Mutating a helical minibinder against an actinomycete ester cyclase

The target was an ester cyclase from Actinomycetota, possibly one domain of a larger protein. Its site spanned helices and loops, combining a hydrophobic, phenylalanine-rich surface with several charged side chains.

Target sequence: MAVAGEENKRVYRRYIELLNAQDFGALDEVVNPEKYREICVGFTRGWVDLPEAVTSLEKVVAGIPDLHARIDDVAADGDRVYARLTVTGTNSGRFFGAPPTGRSYEASMFDYARIEDGRIVERIQQSDTLSQLTQMYGGAAKKAAVAGAGLLGAAALLALGRRRRGRPGLLRGLAAF

Starting minibinder, 79 residues in three helices: MSSSEKFYDKVYSELSKKLSKIKSNKEKVLFILRFAAKLADKLLDKIDDPNISNEQKQEYNIQLLVVKIIAITFLSKYF

Co-folded model of the target and the binder:
Amino acid sequence: MAVAGEENKRVYRRYIELLNAQDFGALDEVVNPEKYREICVGFTRGWVDLPEAVTSLEKVVAGIPDLHARIDDVAADGDRVYARLTVTGTNSGRFFGAPPTGRSYEASMFDYARIEDGRIVERIQQSDTLSQLTQMYGGAAKKAAVAGAGLLGAAALLALGRRRRGRPGLLRGLAAF
Amino acid sequence: MSSSEKFYDKVYSELSKKLSKIKSNKEKVLFILRFAAKLADKLLDKIDDPNISNEQKQEYNIQLLVVKIIAITFLSKYF
């Protein structure tokens, strides 16, 4: 029913509002704290619960106090919501222990949420983390040059490993980037 | 000082010291990639261990993020 899809989109928009306001204590309005699980692709390895997700988000906003997610598009299909967002912020605080650089970033994010009884029970987010970190920590260095160096380094290590004794763990470590 | 700050300082200092002994920017870049890849691989082994607590897994995920930050920071100095 179209009414259910509109309500699920409203729940998702409210969730993003609460995150932008950094009102994490109010998340019970829009998430089910007992069922909630999340994957942040490129950061978490596997599912995390709500307390872990909030703890990580607190560290993110400590490093990026002006973090803001703008919903660019949102769609619902049954109990599932899909969104495209633009995330912005300035690295003005310590970010997971790294000193601030004072640099700003803008990156895309795709988000998926599953909703039961008006509350989010599952979230999977995919952020352009390489772009974010390169903008925050790459300085004026060209993003293409940094990415190109990574590719050349990986190719060199692959060639070295084949000649002597392969180091599959080294390839996996490089792929984590 | 938080554990992630201690980890950042330790890895940053170790990599910086090792890089000071390398003259060529090309060799510095290759060393950074190798150093970061080895450390990331060790962290992935720890994260994938089914016997660690969720708290330990979160700590290693944060350390992996820190390794990525340090690698990008140093790569940008020598490109």

Every structure and binding effect described here was computed, and none was measured. Each trial mutated the working design, meaning the best design up to that point.

1. Asn54Gln lengthened a helix 3 side chain that only grazed target Glu52. Under this mutation, predicted binding was essentially unaffected, so the starting design stayed. Gln54 formed a hydrogen bond to Glu52, but changes elsewhere may have offset it: binder Arg34 approached target Arg164, and binder Ala37 lost target Gly173.

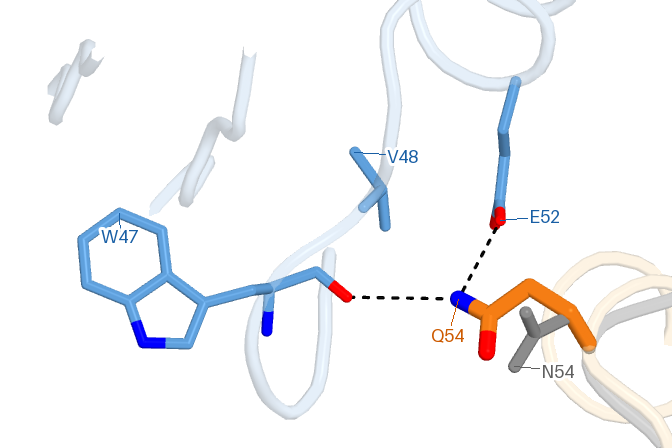
Asn54Gln, with the old side chain in gray, the new one in orange, and target Trp47, Val48 and Glu52 in blue. Here and below, any dashes link polar atoms that lie close in one sampled model; the text goes by what most predictions agree on, which may be fewer bonds.

2. Leu65Met and Lys68Glu were made together in helix 3. Leu65 had nestled among target Phe43, Phe95, Phe96 and Leu133, while Lys68 hydrogen-bonded to the target backbone at Gly42 and Ala176 and lay against Phe177. In this variant, predicted recognition of the target was far poorer. No reliable bound arrangement emerged. Glutamate cannot donate lysine's hydrogen bonds, and methionine may have fitted the aromatic cluster less well, but neither mutation was tested alone.

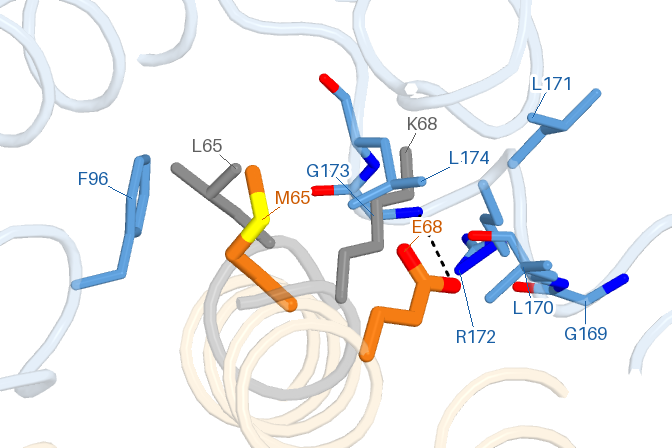
Leu65Met and Lys68Glu, shown with target Phe96 and the stretch from Gly169 to Leu174.

3. Ser76Glu replaced a small helix 3 residue resting against target Gly138. It likely made for a looser binder than the working design, by prediction. Glu76 kept that contact and added hydrogen bonds involving target Gly139 and Lys142, so the contacts did not explain the loss.

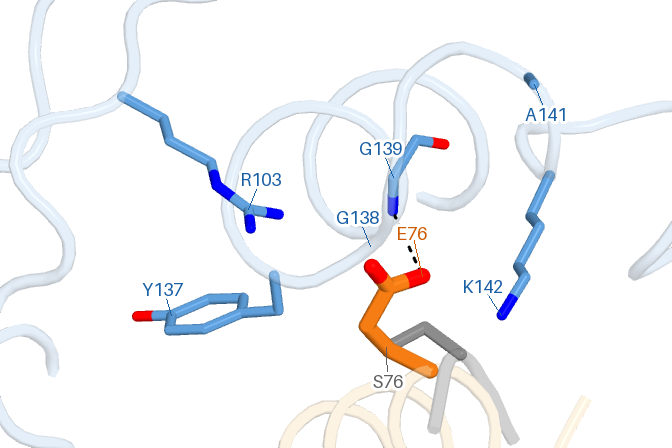
Ser76Glu beside target Gly138, Gly139 and Lys142.

4. Val67Trp and Thr73Trp changed helix 3 residues that lightly brushed target Phe177 and Tyr137, respectively. From what the model said, the pair likely diminished binding greatly. The binder could no longer be placed with confidence, perhaps because one or both indole rings lacked room.

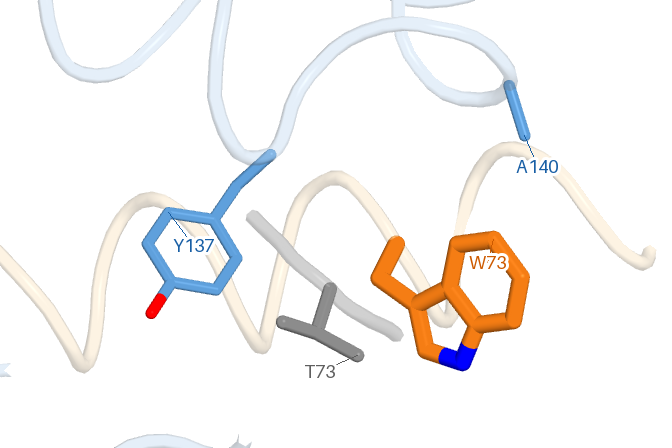
Thr73Trp with target Tyr137 and Ala140.

5. Ala40Ser in helix 2 came with Ile69Ala in helix 3. Ala40 had sat against target Gly173, and Ile69 against target Phe95, Ala98, Leu133 and Tyr137. The computed outcome for engagement of the target was a large loss. There was no trustworthy complex to inspect. Trimming isoleucine plausibly left a hydrophobic cavity, though the polar serine may also have contributed.

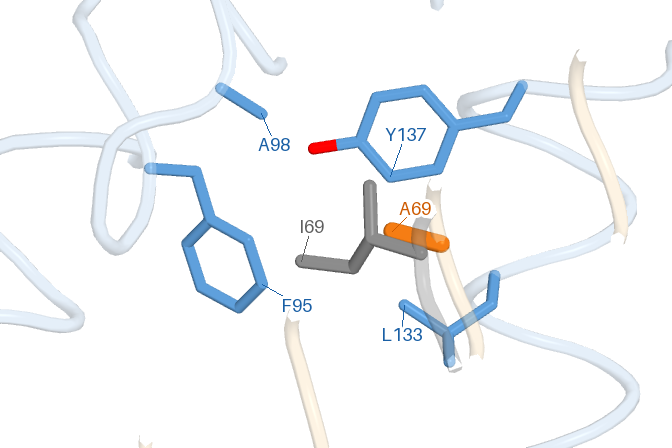
Ile69Ala among target Phe95, Ala98, Leu133 and Tyr137.

6. Gln58Met and Val66Leu both lay in helix 3. Gln58 had hydrogen-bonded to target Ser56 and the Glu52 backbone, while Val66 scarcely reached target Phe96. Under these mutations, predicted binding was better, and both entered the working design. Met58 lay against target Phe43, Thr44, Val48 and Glu52, and Leu66 against target Phe96 and Ala98. Binder Ser4 also gained a hydrogen bond to the Phe96 backbone. Broader nonpolar contact probably helped, although the credit could not be divided.

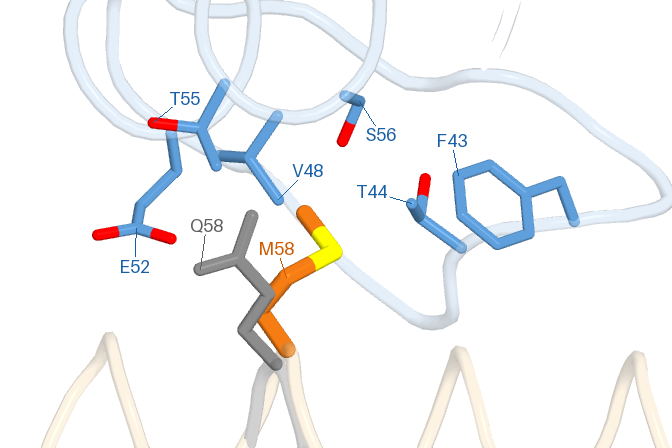
Gln58Met with target Phe43, Thr44, Val48, Glu52 and Ser56.

7. Ile62Asp put a charge in helix 3 where isoleucine had touched target Phe43, Lys59 and Phe96. In this variant, modelled recognition was better, and the mutation was carried forward. Asp62 formed a salt bridge with Lys59 and still met Phe96, while binder Leu65 regained target Phe95. Pairing the lysine apparently outweighed a few lost contacts, including the new hydrogen bond from binder Ser4.

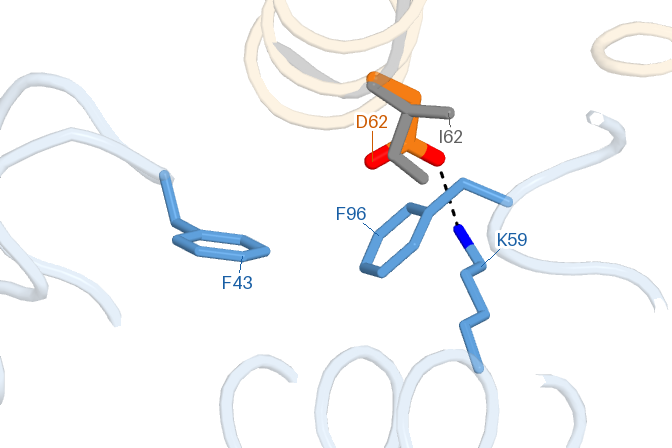
Ile62Asp with target Phe43, Lys59 and Phe96.

8. Arg34Glu reversed the charge of a helix 2 residue that leaned on target Leu157. The binder was predicted to be neither tighter nor looser, and Arg34 stayed. Glu34 only skimmed target Leu158 and Leu170, suggesting a peripheral position where charge mattered little.

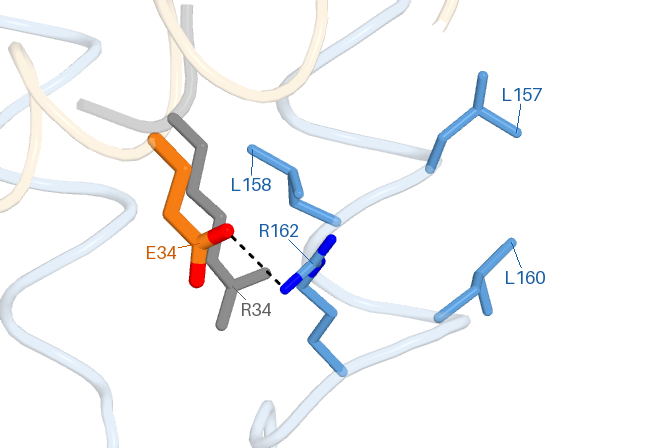
Arg34Glu near target Leu157, Leu158, Leu160 and Arg162.

9. Ser4Gly in helix 1 was combined with Asn54Gln. Ser4 was now in faint contact with target Phe96 and Gly97, and Asn54 already hydrogen-bonded to target Glu52. According to the model, the pair likely enhanced binding, and both were kept. The new residues made much the same contacts as the old, and binder Glu5 lost target Gly97, leaving the gain unexplained. Asn54Gln alone had been neutral, but in an earlier design, so Ser4Gly could not simply take the credit.

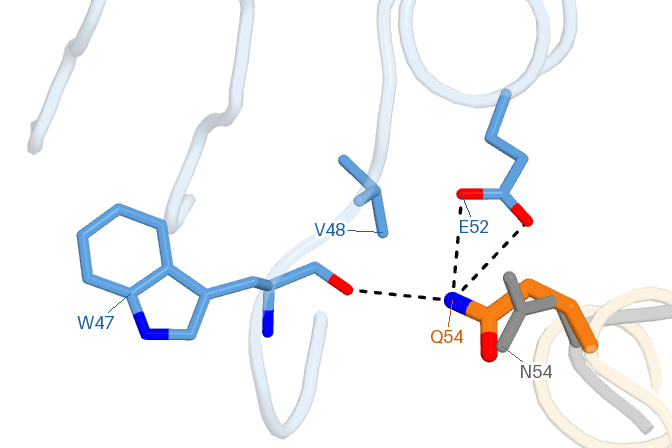
Asn54Gln with target Trp47, Val48 and Glu52.

10. Ala37Val enlarged a helix 2 residue lying against target Leu174. The predicted outcome for engagement was no real change, so alanine remained. Val37 met target Phe177 instead. Binder Leu33, Lys68 and Phe79 gained contacts while Ala40 and Ala71 lost theirs, a reshuffle that may have evened out.

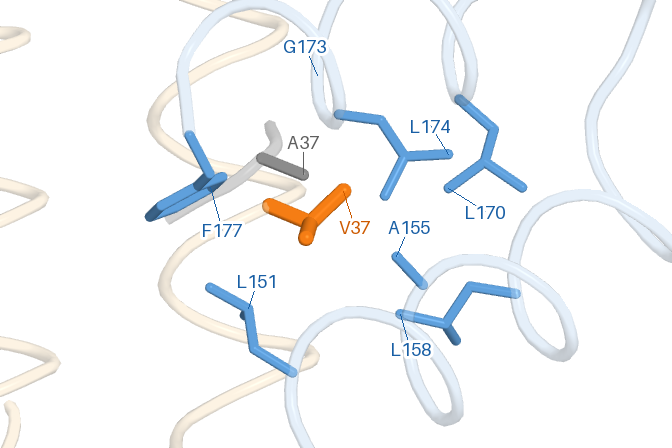
Ala37Val with target Leu170, Gly173, Leu174 and Phe177.

11. Phe79Tyr added a hydroxyl to the binder's C-terminal residue, which touched target Ala145. Under this mutation, computed binding was about the same, and it was not adopted. Tyr79 reached target Ala149 as well as Ala145, and either ring seemed adequate against these small side chains.

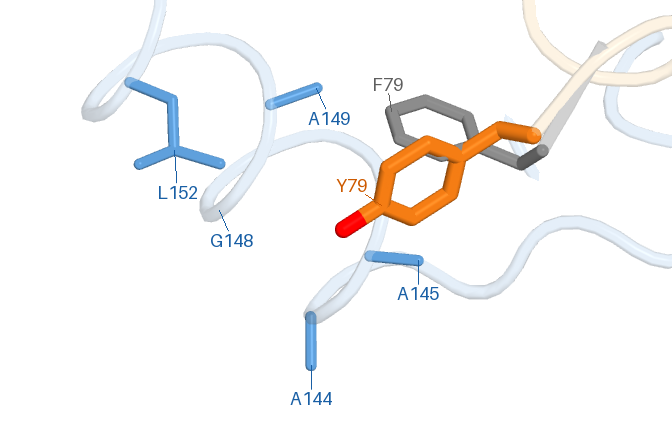
Phe79Tyr beside target Ala145, Gly148 and Ala149.

12. Leu30Met and Lys38Asp were paired in helix 2. Leu30 had no consistent target contact, and Lys38 sat near the like charge of target Arg167. In this variant, predicted recognition was intact but no better, and the working design stood. Met30 remained uninvolved and Asp38 just brushed target Leu170, so the repulsion that was removed had probably cost little.

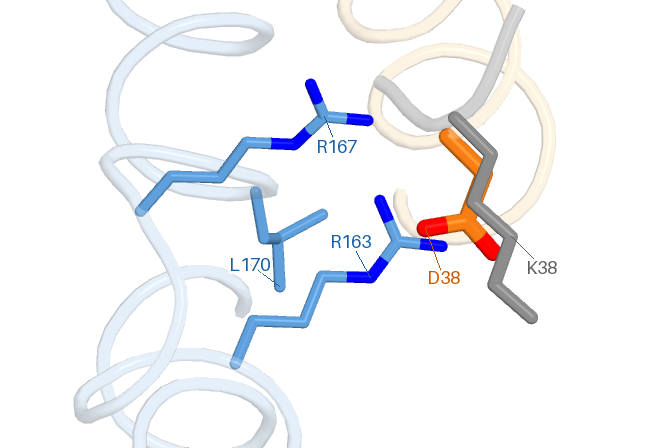
Lys38Asp with target Arg163, Arg167 and Leu170.

13. Asp62Arg replaced the residue that paired with target Lys59 and touched target Phe96. The expected result was a looser binder than the working design. Arg62 still contacted both, but set a positive charge beside the lysine, and binder Leu65 lost target Phe95. Aspartate had now outperformed both isoleucine and arginine, pointing to charge complementarity as the likely reason.

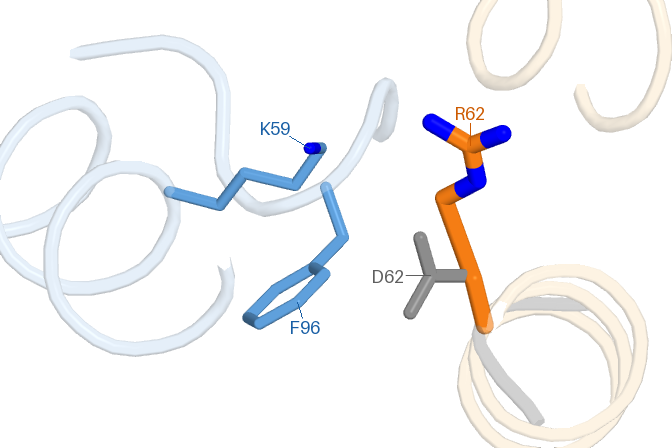
Asp62Arg with target Lys59 and Phe96.

14. Ala36Arg in helix 2 accompanied Val67Trp in helix 3. Ala36 had rested on target Phe177, which Val67 only grazed. From what the model said, the pair likely diminished binding. Arg36 still met Phe177, but Trp67 found no stable partner. Binder Ala71 lost Phe177, and Lys68 lost its hydrogen bond to target Ala176, though some contacts appeared elsewhere. Crowding around Phe177 was a plausible cause, consistent with trial 4, but Val67Trp was never isolated.

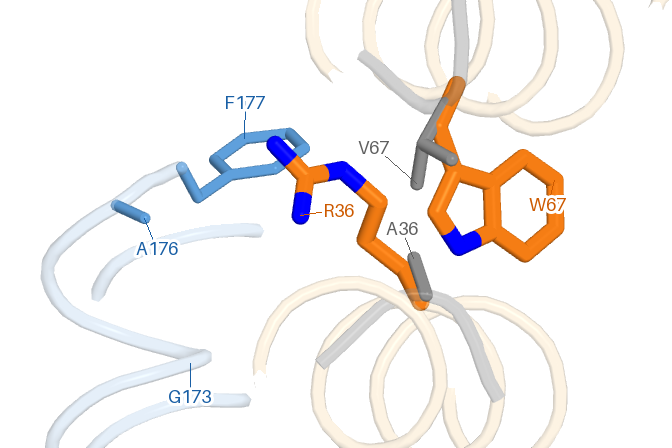
Ala36Arg and Val67Trp with target Gly173, Ala176 and Phe177.

15. Tyr8Phe in helix 1 was made with Leu66Met in helix 3. Tyr8 had covered target Ala98 and Pro99, and Leu66 target Phe96 and Ala98. The predicted outcome for engagement was a large loss. Phe8 kept its neighbours and added target Gly97, whereas Met66 retained only Phe96. Poorer packing at position 66 or the missing hydroxyl could have mattered, but these modest changes hardly explained so steep a drop.

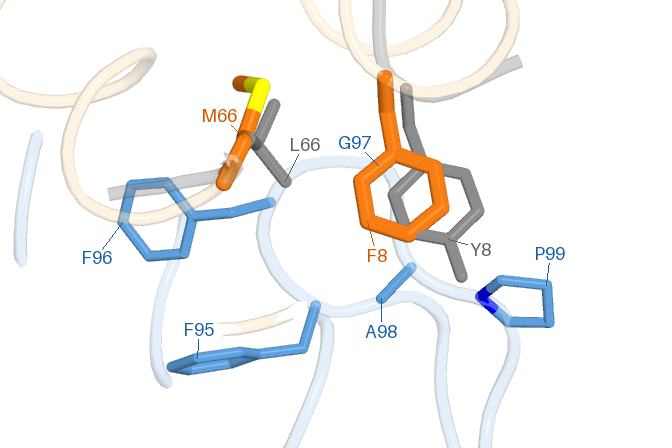
Tyr8Phe and Leu66Met along the target loop from Phe95 to Pro99.

The best design overall came from trial 9 and carried Ser4Gly, Asn54Gln, Gln58Met, Ile62Asp and Val66Leu. It was predicted to bind far better than the start, with a confidently modelled interface.

Final sequence: MSSGEKFYDKVYSELSKKLSKIKSNKEKVLFILRFAAKLADKLLDKIDDPNISQEQKMEYNDQLLLVKIIAITFLSKYF

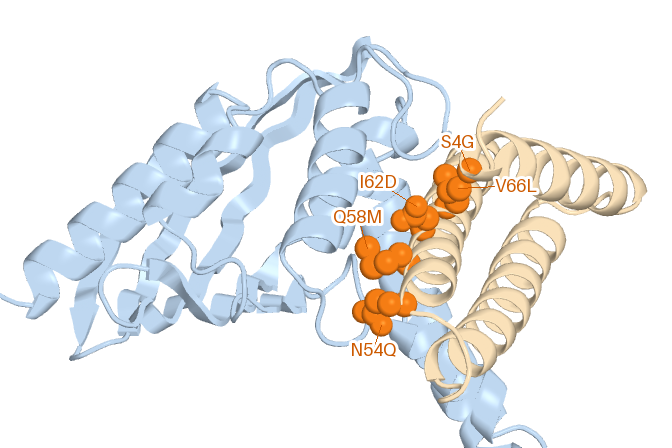
The final complex, with the target in pale blue, the binder in pale orange and the side chains that differ from the start as orange spheres.

The predictions favored a hydrophobic face on binder helix 3, with Leu65, Leu66, Ile69 and Ile72 covering the surface formed by target Phe43, Phe95, Phe96, Ala98, Leu133 and Tyr137. Beside it, the clearest single preference was for an acidic side chain at binder position 62, opposite target Lys59. Binder Met58 and Gln54 met target Glu52, though they, like Gly4 and Leu66, were favored only within pairs. Binder Lys68 supplied hydrogen bonds to the target backbone. Binder Asp41, Asp45 and Asp48 paired with the patch of target Arg45 and Arg172, and Glu5 with target Arg94, but these acids were never varied.

The predictions disfavored arginine at binder position 62 and glutamate at 76. With less certainty about individual residues, they also argued against bulk at 36, 67 and 73, and against disturbing Leu65 with Lys68, Ala40 with Ile69, or Tyr8 with Leu66. Positions 30, 34, 37, 38 and 79 tolerated the mutations tried but offered no predicted gain.